A minibinder for the cyclin-dependent kinases regulatory subunit

The target is the cyclin-dependent kinases regulatory subunit of a bilaterian animal. The site is a patch of β-strands and neighboring loops, where aromatic and aliphatic side chains lie among histidines and charged groups.

Target sequence: MQLNCNYSLIKLFLFIFTGNMSRSQIYYSNVYMDDQYEYRHVVLPQVMAKYVPKSHLISEDEWRQLGVQQSRGWIQYMIHEPEPHILLFRRPLSRH

Starting binder, 63 residues: QLELPPQPEPGDSYEEKYLKYADYIKRMEEYYKENGADKYSKYDYLLFKKSYEYYLKKYEAEQ

The target's strands contribute Tyr39, His41, Val43, Ile86, Leu88 and Arg90, while its loops supply Tyr27, Tyr32 and the stretch from Tyr77 to Glu83, among others. The binder meets this surface with its N-terminal loop and its second helix. Each round compares one mutation with the working design, the best variant up to that point. All structures and changes in binding described here come from computation, and none from measurement.

The first round models p.Tyr54Ile, in the second helix, and the mutation is predicted to impair binding. The binder's tyrosine hydrogen-bonds to target Glu81 and rests against both that residue and Pro82. Isoleucine has neither a hydroxyl nor a flat ring to lay against proline, which may explain the loss. The variant cannot be placed reliably on the target, so its own contacts are unknown. Tyr54 stays.

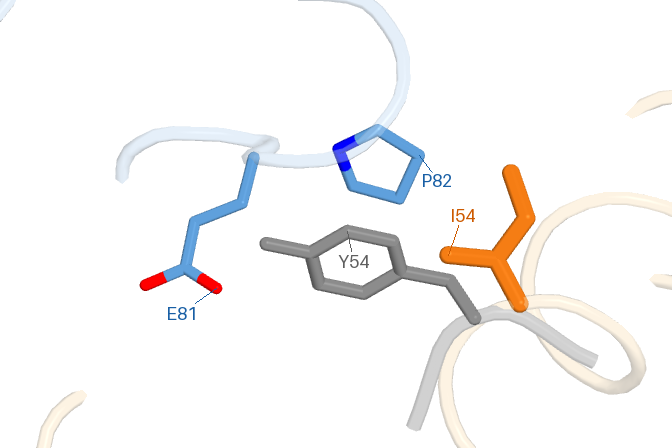
The p.Tyr54Ile site, with the old side chain in gray, the new one in orange, and target Glu81 and Pro82 in blue. In every panel, a dashed line is a polar contact in that particular model; the discussion ignores those that don't recur across predictions.

The predicted effect of p.Tyr43Met, earlier in the same helix, is neutral. Tyrosine lies against target Tyr27, and methionine takes over that contact. A flexible, sulfur-containing chain can sit well on an aromatic ring, so a second ring seems unnecessary here. The working design keeps Tyr43.

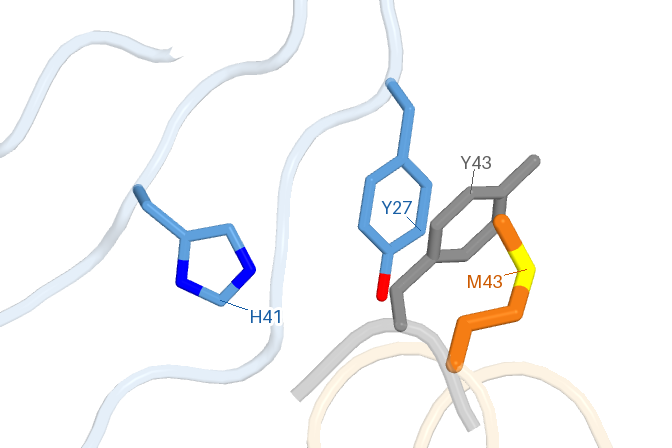
The p.Tyr43Met site with target Tyr27 and His41.

A binder carrying p.Leu47Asn is computed to be comparable to the working design. Leucine, in the second helix, nestles against target His41, His80 and Ile86, whereas asparagine only grazes Val43, Glu83 and Ile86. Binder Phe48 meanwhile comes into contact with target His41, perhaps making up for the lost packing. The mutation is not carried forward.

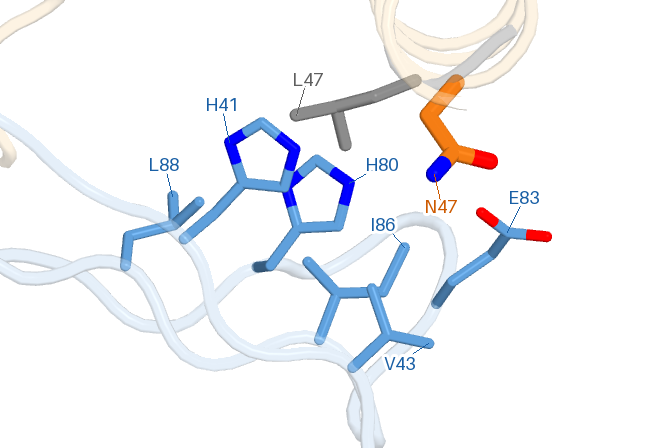
The p.Leu47Asn site with target His41, Val43, His80, Glu83, Ile86 and Leu88.

Predicted affinity after p.Glu9Asp, in the N-terminal loop, is essentially unchanged. Either acid forms a salt bridge with target Arg90. Aspartate is shorter by a methylene group, and the loop or the long arginine presumably takes up the difference. Glu9 is retained.

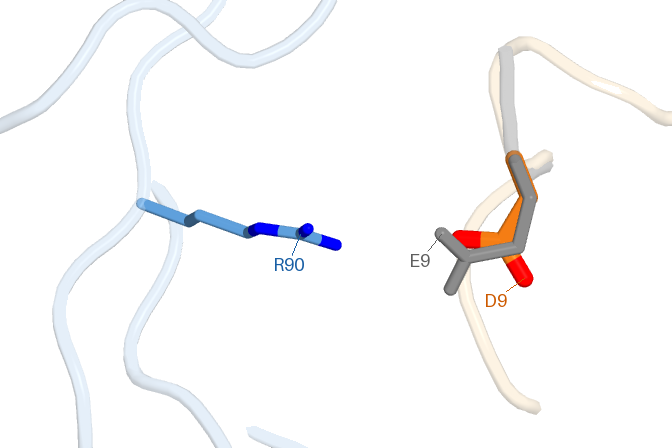
The p.Glu9Asp site with target Arg90.

For p.Lys50Arg, in the second helix, the prediction is favorable. Lysine forms a salt bridge with target Glu83, and arginine preserves it. Its planar guanidinium group can engage a carboxylate more broadly than an amine can, a plausible source of the gain. Nearby, binder Phe48 replaces Leu47 against target His41, which may also contribute. Arg50 enters the working design.

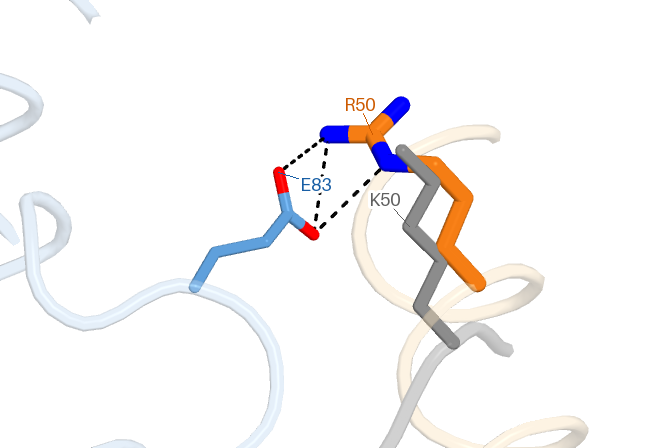
The p.Lys50Arg site with target Glu83.

The next round models p.Tyr55Asn, further along the helix, and binding is expected to weaken. The tyrosine ring leans on target Pro82, while the smaller, polar asparagine finds no lasting partner. At target Tyr32, binder Asp44 loses a hydrogen bond and Phe48 gains a contact, so the cost may not be wholly local. Tyr55 stays.

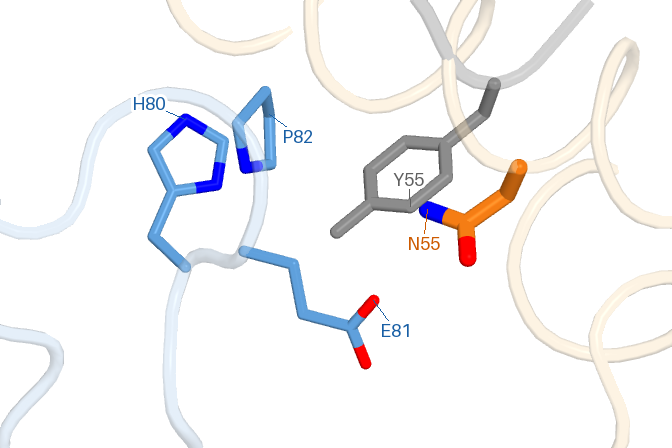
The p.Tyr55Asn site with target His80, Glu81 and Pro82.

The computed effect of p.Tyr54Val is strongly detrimental. The tyrosine that engages target Glu81 and Pro82 is again removed, and again no dependable bound arrangement emerges. Valine and isoleucine are both β-branched and shorter than tyrosine. Together they suggest that hydrophobicity alone is insufficient here, although the roles of ring, hydroxyl and helix stability are not separated. The mutation is set aside.

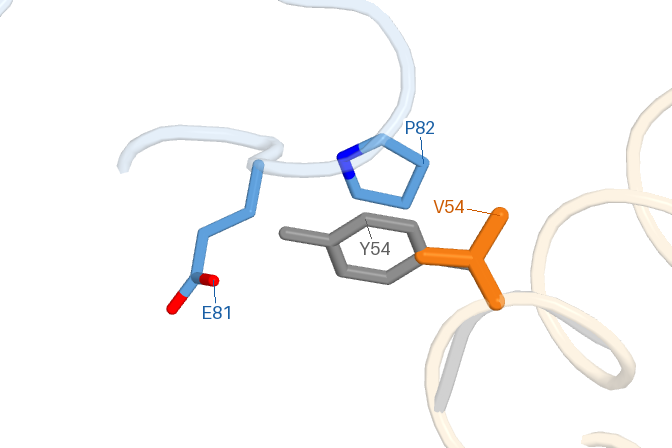
The p.Tyr54Val variant laid onto the earlier design's pose, with target Glu81 and Pro82.

A binder with p.Ser51Phe, in the second helix, is predicted to bind more strongly than the working design. Serine hydrogen-bonds to target His80. Phenylalanine gives up that bond, lies against the histidine and reaches Ile86 and Leu88 on the target's strand, and covering this nonpolar surface probably repays the exchange.

The surrounding contacts adjust as well. Binder Tyr54 leaves target Glu81 for His80, and binder Tyr55 parts from target Pro82, so those earlier contacts appear dispensable in this setting. Binder Asp44 and Leu47 gain packing against target Tyr32 and His41, respectively. Phe51 is carried forward with Arg50.

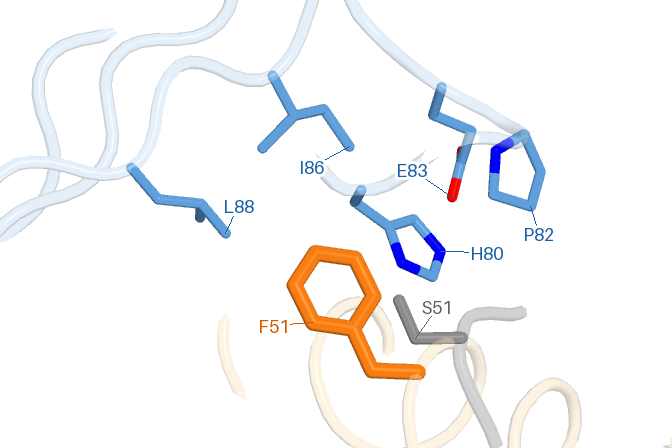
The p.Ser51Phe site with target His80, Pro82, Glu83, Ile86 and Leu88.

Modeled affinity after p.Tyr32Trp, in the binder's first helix, is about the same. The binder's Tyr32 only brushes the target residue that happens to share its name and number, and tryptophan makes no persistent contact. Binder Tyr40 shifts from target Tyr27 to target Tyr32. The mutated position seems too peripheral for a larger ring to help, and it remains tyrosine.

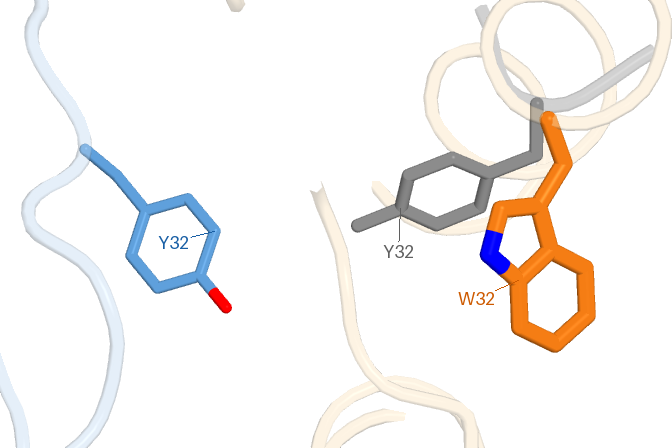
The binder's p.Tyr32Trp site with the target's own Tyr32.

For p.Phe48Asn, in the second helix, the prediction is unfavorable. Phenylalanine covers target His41, whereas asparagine has no stable hold on the target. Binder Asp44 also loses its hydrogen bond and packing with target Tyr32. A new backbone hydrogen bond between binder Gln7 and target Asp34 apparently fails to compensate, and Phe48 is kept.

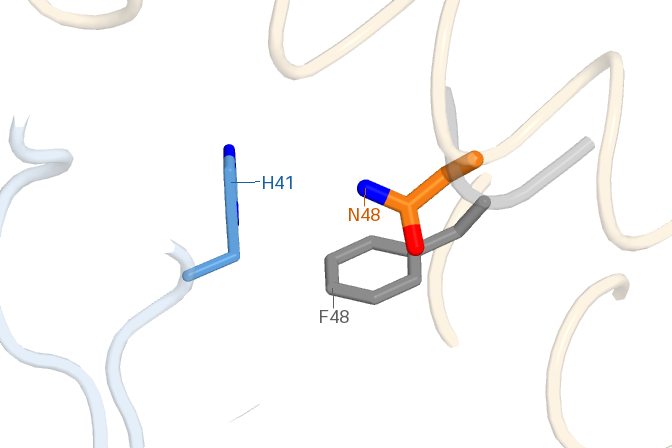
The p.Phe48Asn site with target His41.

This round models p.Asp44His, one helical turn away, and it is predicted to impair binding severely. Aspartate sits against target Tyr27, Tyr32 and His41 and hydrogen-bonds to each, as suits a compact carboxylate among donor groups. Histidine keeps only a glancing contact with His41. The binder shifts on the target, and its Tyr40 loses target Tyr27, suggesting that the polar network helps set the binder's position. Asp44 stays.

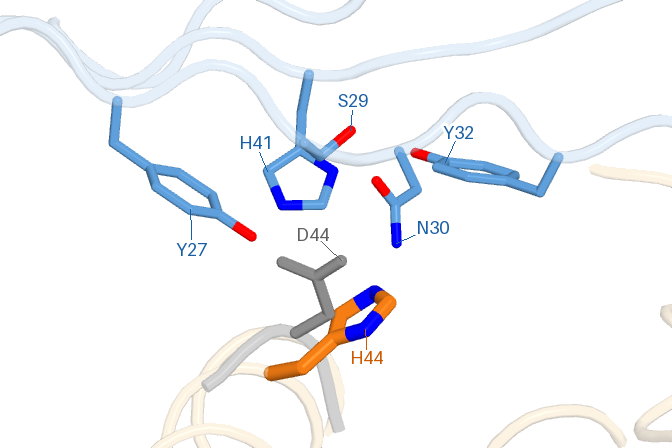
The p.Asp44His site with target Tyr27, Ser29, Asn30, Tyr32 and His41.

The expected effect of p.Phe51Gln on binding is highly detrimental. Glutamine still touches target His80 but loses Ile86 and Leu88, and a contact gained between binder Pro8 and target Met78 does not rescue it. This supports the inference that much of the phenylalanine's value lies in covering the aliphatic part of the site. The working design is unchanged.

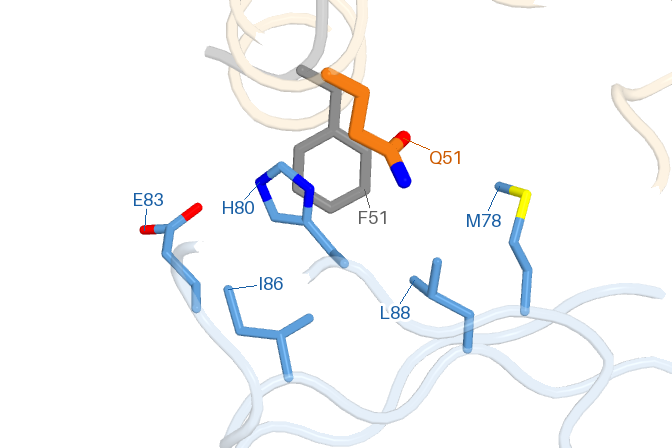
The p.Phe51Gln site with target Met78, His80, Glu83, Ile86 and Leu88.

A binder bearing p.Glu3Pro, in the N-terminal loop, is computed to bind better than the working design. Neither residue makes a sustained contact with the target, so direct interactions do not explain the gain. Proline restricts the backbone and may favor a loop shape that fits the site. Consistent with this, binder Pro5 settles on target Tyr32 and binder Pro8 on target Met78, although Asp44 lets go of target Tyr32 and Leu47 of target His41. Pro3 joins Arg50 and Phe51 in the working design.

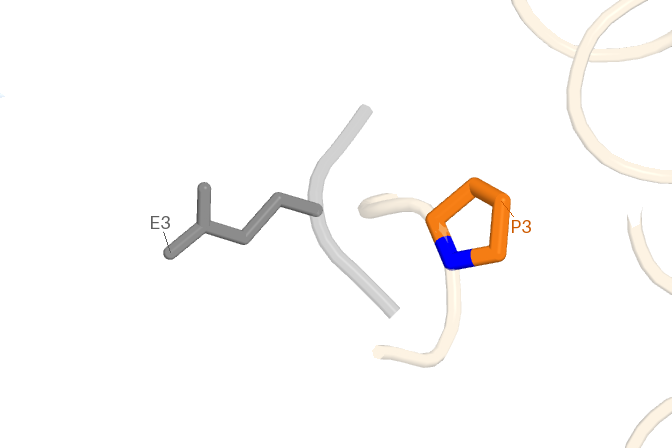
The p.Glu3Pro site, with the old binder laid onto the new pose and no target residue near enough to draw.

Predicted affinity after p.Phe51Arg is greatly reduced. Arginine hydrogen-bonds to target His80, lies along His80 and Leu88, and forms a salt bridge with Glu83, but it loses Ile86. Binder Arg50 also stops packing against Glu83, and binder Pro10 replaces Pro8 at target Met78. A likely reading is that a charge is costly on this nonpolar patch, especially beside another arginine, and that the added polar bonds cannot pay for it. Phe51 remains.

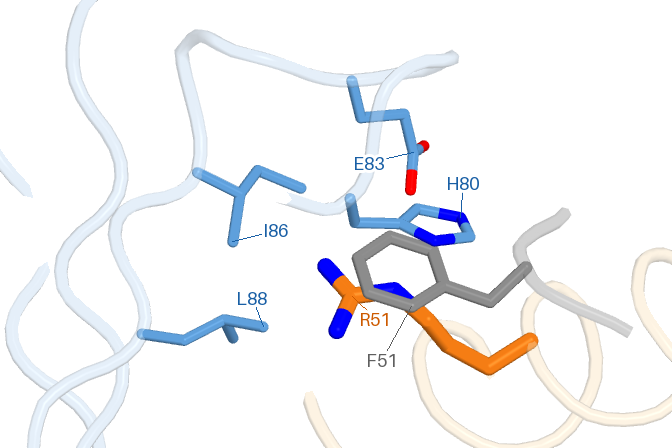
The p.Phe51Arg site with target His80, Glu83, Ile86 and Leu88.

For p.Gln7Tyr, in the N-terminal loop, the prediction is strongly unfavorable. Tyrosine keeps glutamine's contact with target Tyr39 and adds target Tyr32, which binder Tyr24 and Asp44 now also engage. However, binder Pro5 and Pro8 come away from target Tyr32 and Met78. The larger ring may unseat the loop, though the contacts alone do not clearly account for so large a loss. Gln7 is retained.

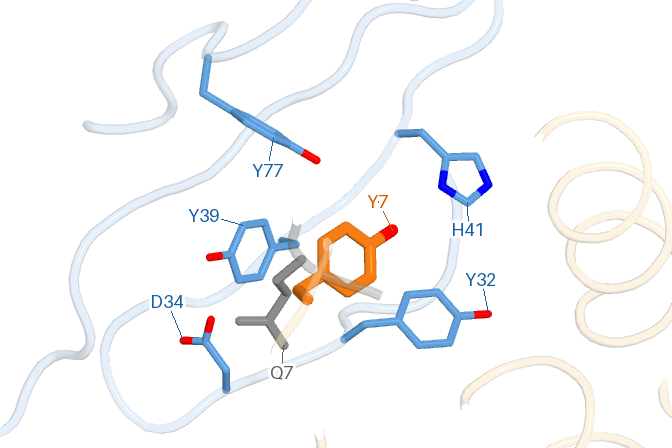
The p.Gln7Tyr site, with the old binder laid onto the new pose, beside target Tyr32, Asp34, Tyr39, His41 and Tyr77.

The mutation modeled next is p.Leu47Phe, and it is predicted to weaken binding sharply. Leucine at this stage rests on target Ile86, while phenylalanine extends to His41 and Val43 as well. Binder Phe48 gains a contact with target Tyr32, and Pro5 and Pro8 again lose theirs. Since asparagine is tolerated here in the starting design, excess bulk is a plausible cause, with effects that spread to the loop. Leu47 stays.

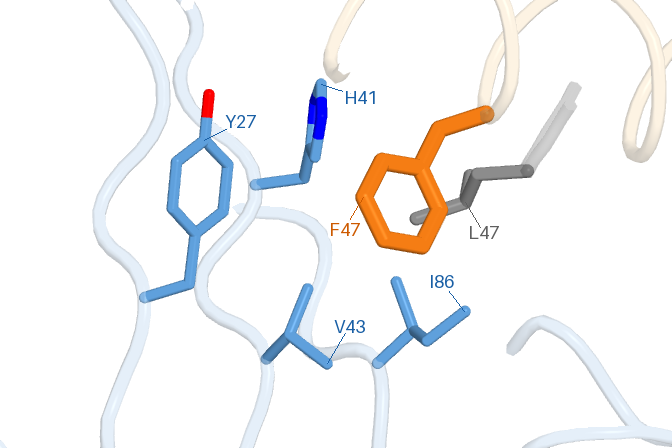
The p.Leu47Phe site with target Tyr27, His41, Val43 and Ile86.

The computed effect of p.Phe48Asn, now in a design containing Pro3, is severely detrimental. As before, asparagine cannot replace the ring against target His41, and binder Gln7 picks up a contact with target Asp34. A loss in both backgrounds strengthens the case that packing against this histidine matters. Phe48 is kept.

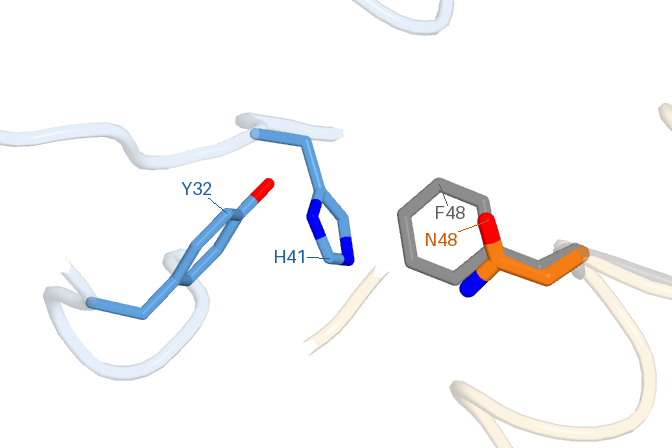
The p.Phe48Asn site with target Tyr32 and His41.

A binder with the reversion p.Arg50Lys is predicted to be weaker than the working design. Arginine both lies against target Glu83 and forms a salt bridge with it, whereas lysine now scarcely reaches it. This agrees with the earlier exchange in the opposite direction and suggests that the length and shape of the cation matter beyond its charge. Arg50 remains.

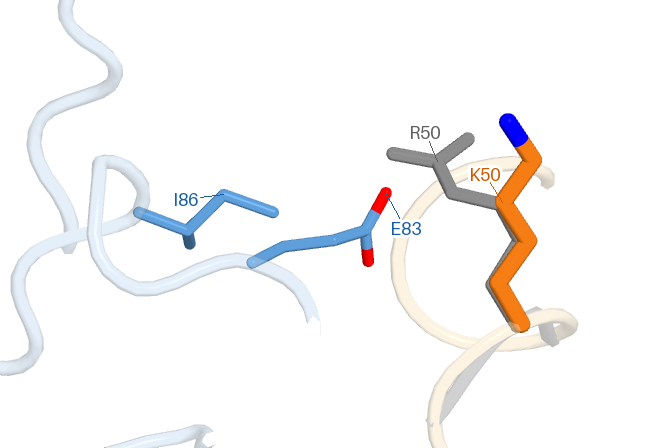
The p.Arg50Lys site with target Glu83 and Ile86.

The best design of the series combines p.Glu3Pro, p.Lys50Arg and p.Ser51Phe. It is predicted to bind far better than the starting binder, and its interface is modeled with confidence.

Final sequence: QLPLPPQPEPGDSYEEKYLKYADYIKRMEEYYKENGADKYSKYDYLLFKRFYEYYLKKYEAEQ

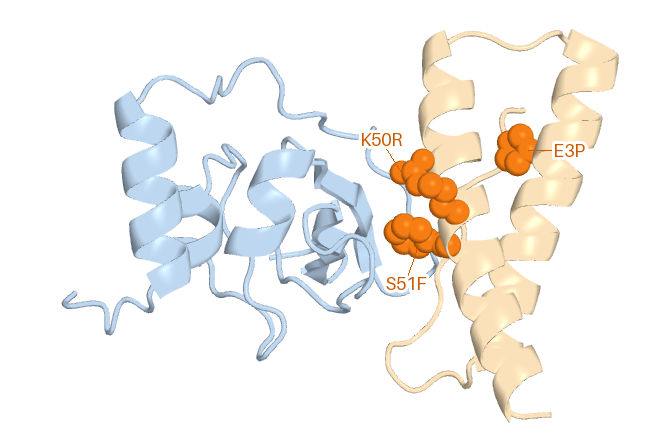
The whole final complex, with the target in pale blue, the binder in pale orange, and side chains that differ from the start as orange spheres.

Against this target, the predictions favor a helix that combines aromatic packing with well-placed charges. Binder Phe51 covers target His80, Ile86 and Leu88, Phe48 lies on target His41, and Tyr54 meets target His80 and Pro82. Beside these rings, a small acid at position 44 hydrogen-bonds to target Tyr27 and His41, and arginine at position 50 pairs with target Glu83. Tyrosine is preferred to asparagine at position 55, though that comparison precedes the loss of its contact.

In the binder's loop, the predictions favor proline at position 3, with Pro5, Gln7, Pro8 and Pro10 resting on target Tyr32, Tyr39, Met78 and Tyr77, respectively, and either acid at position 9 facing target Arg90. Binder positions 32 and 43 tolerate the replacements tried. The changes to avoid are polar or charged residues at 51, asparagine at 48, β-branched residues at 54, histidine at 44, and bulky rings at 7 or 47, where extra local contact comes with much weaker predicted binding.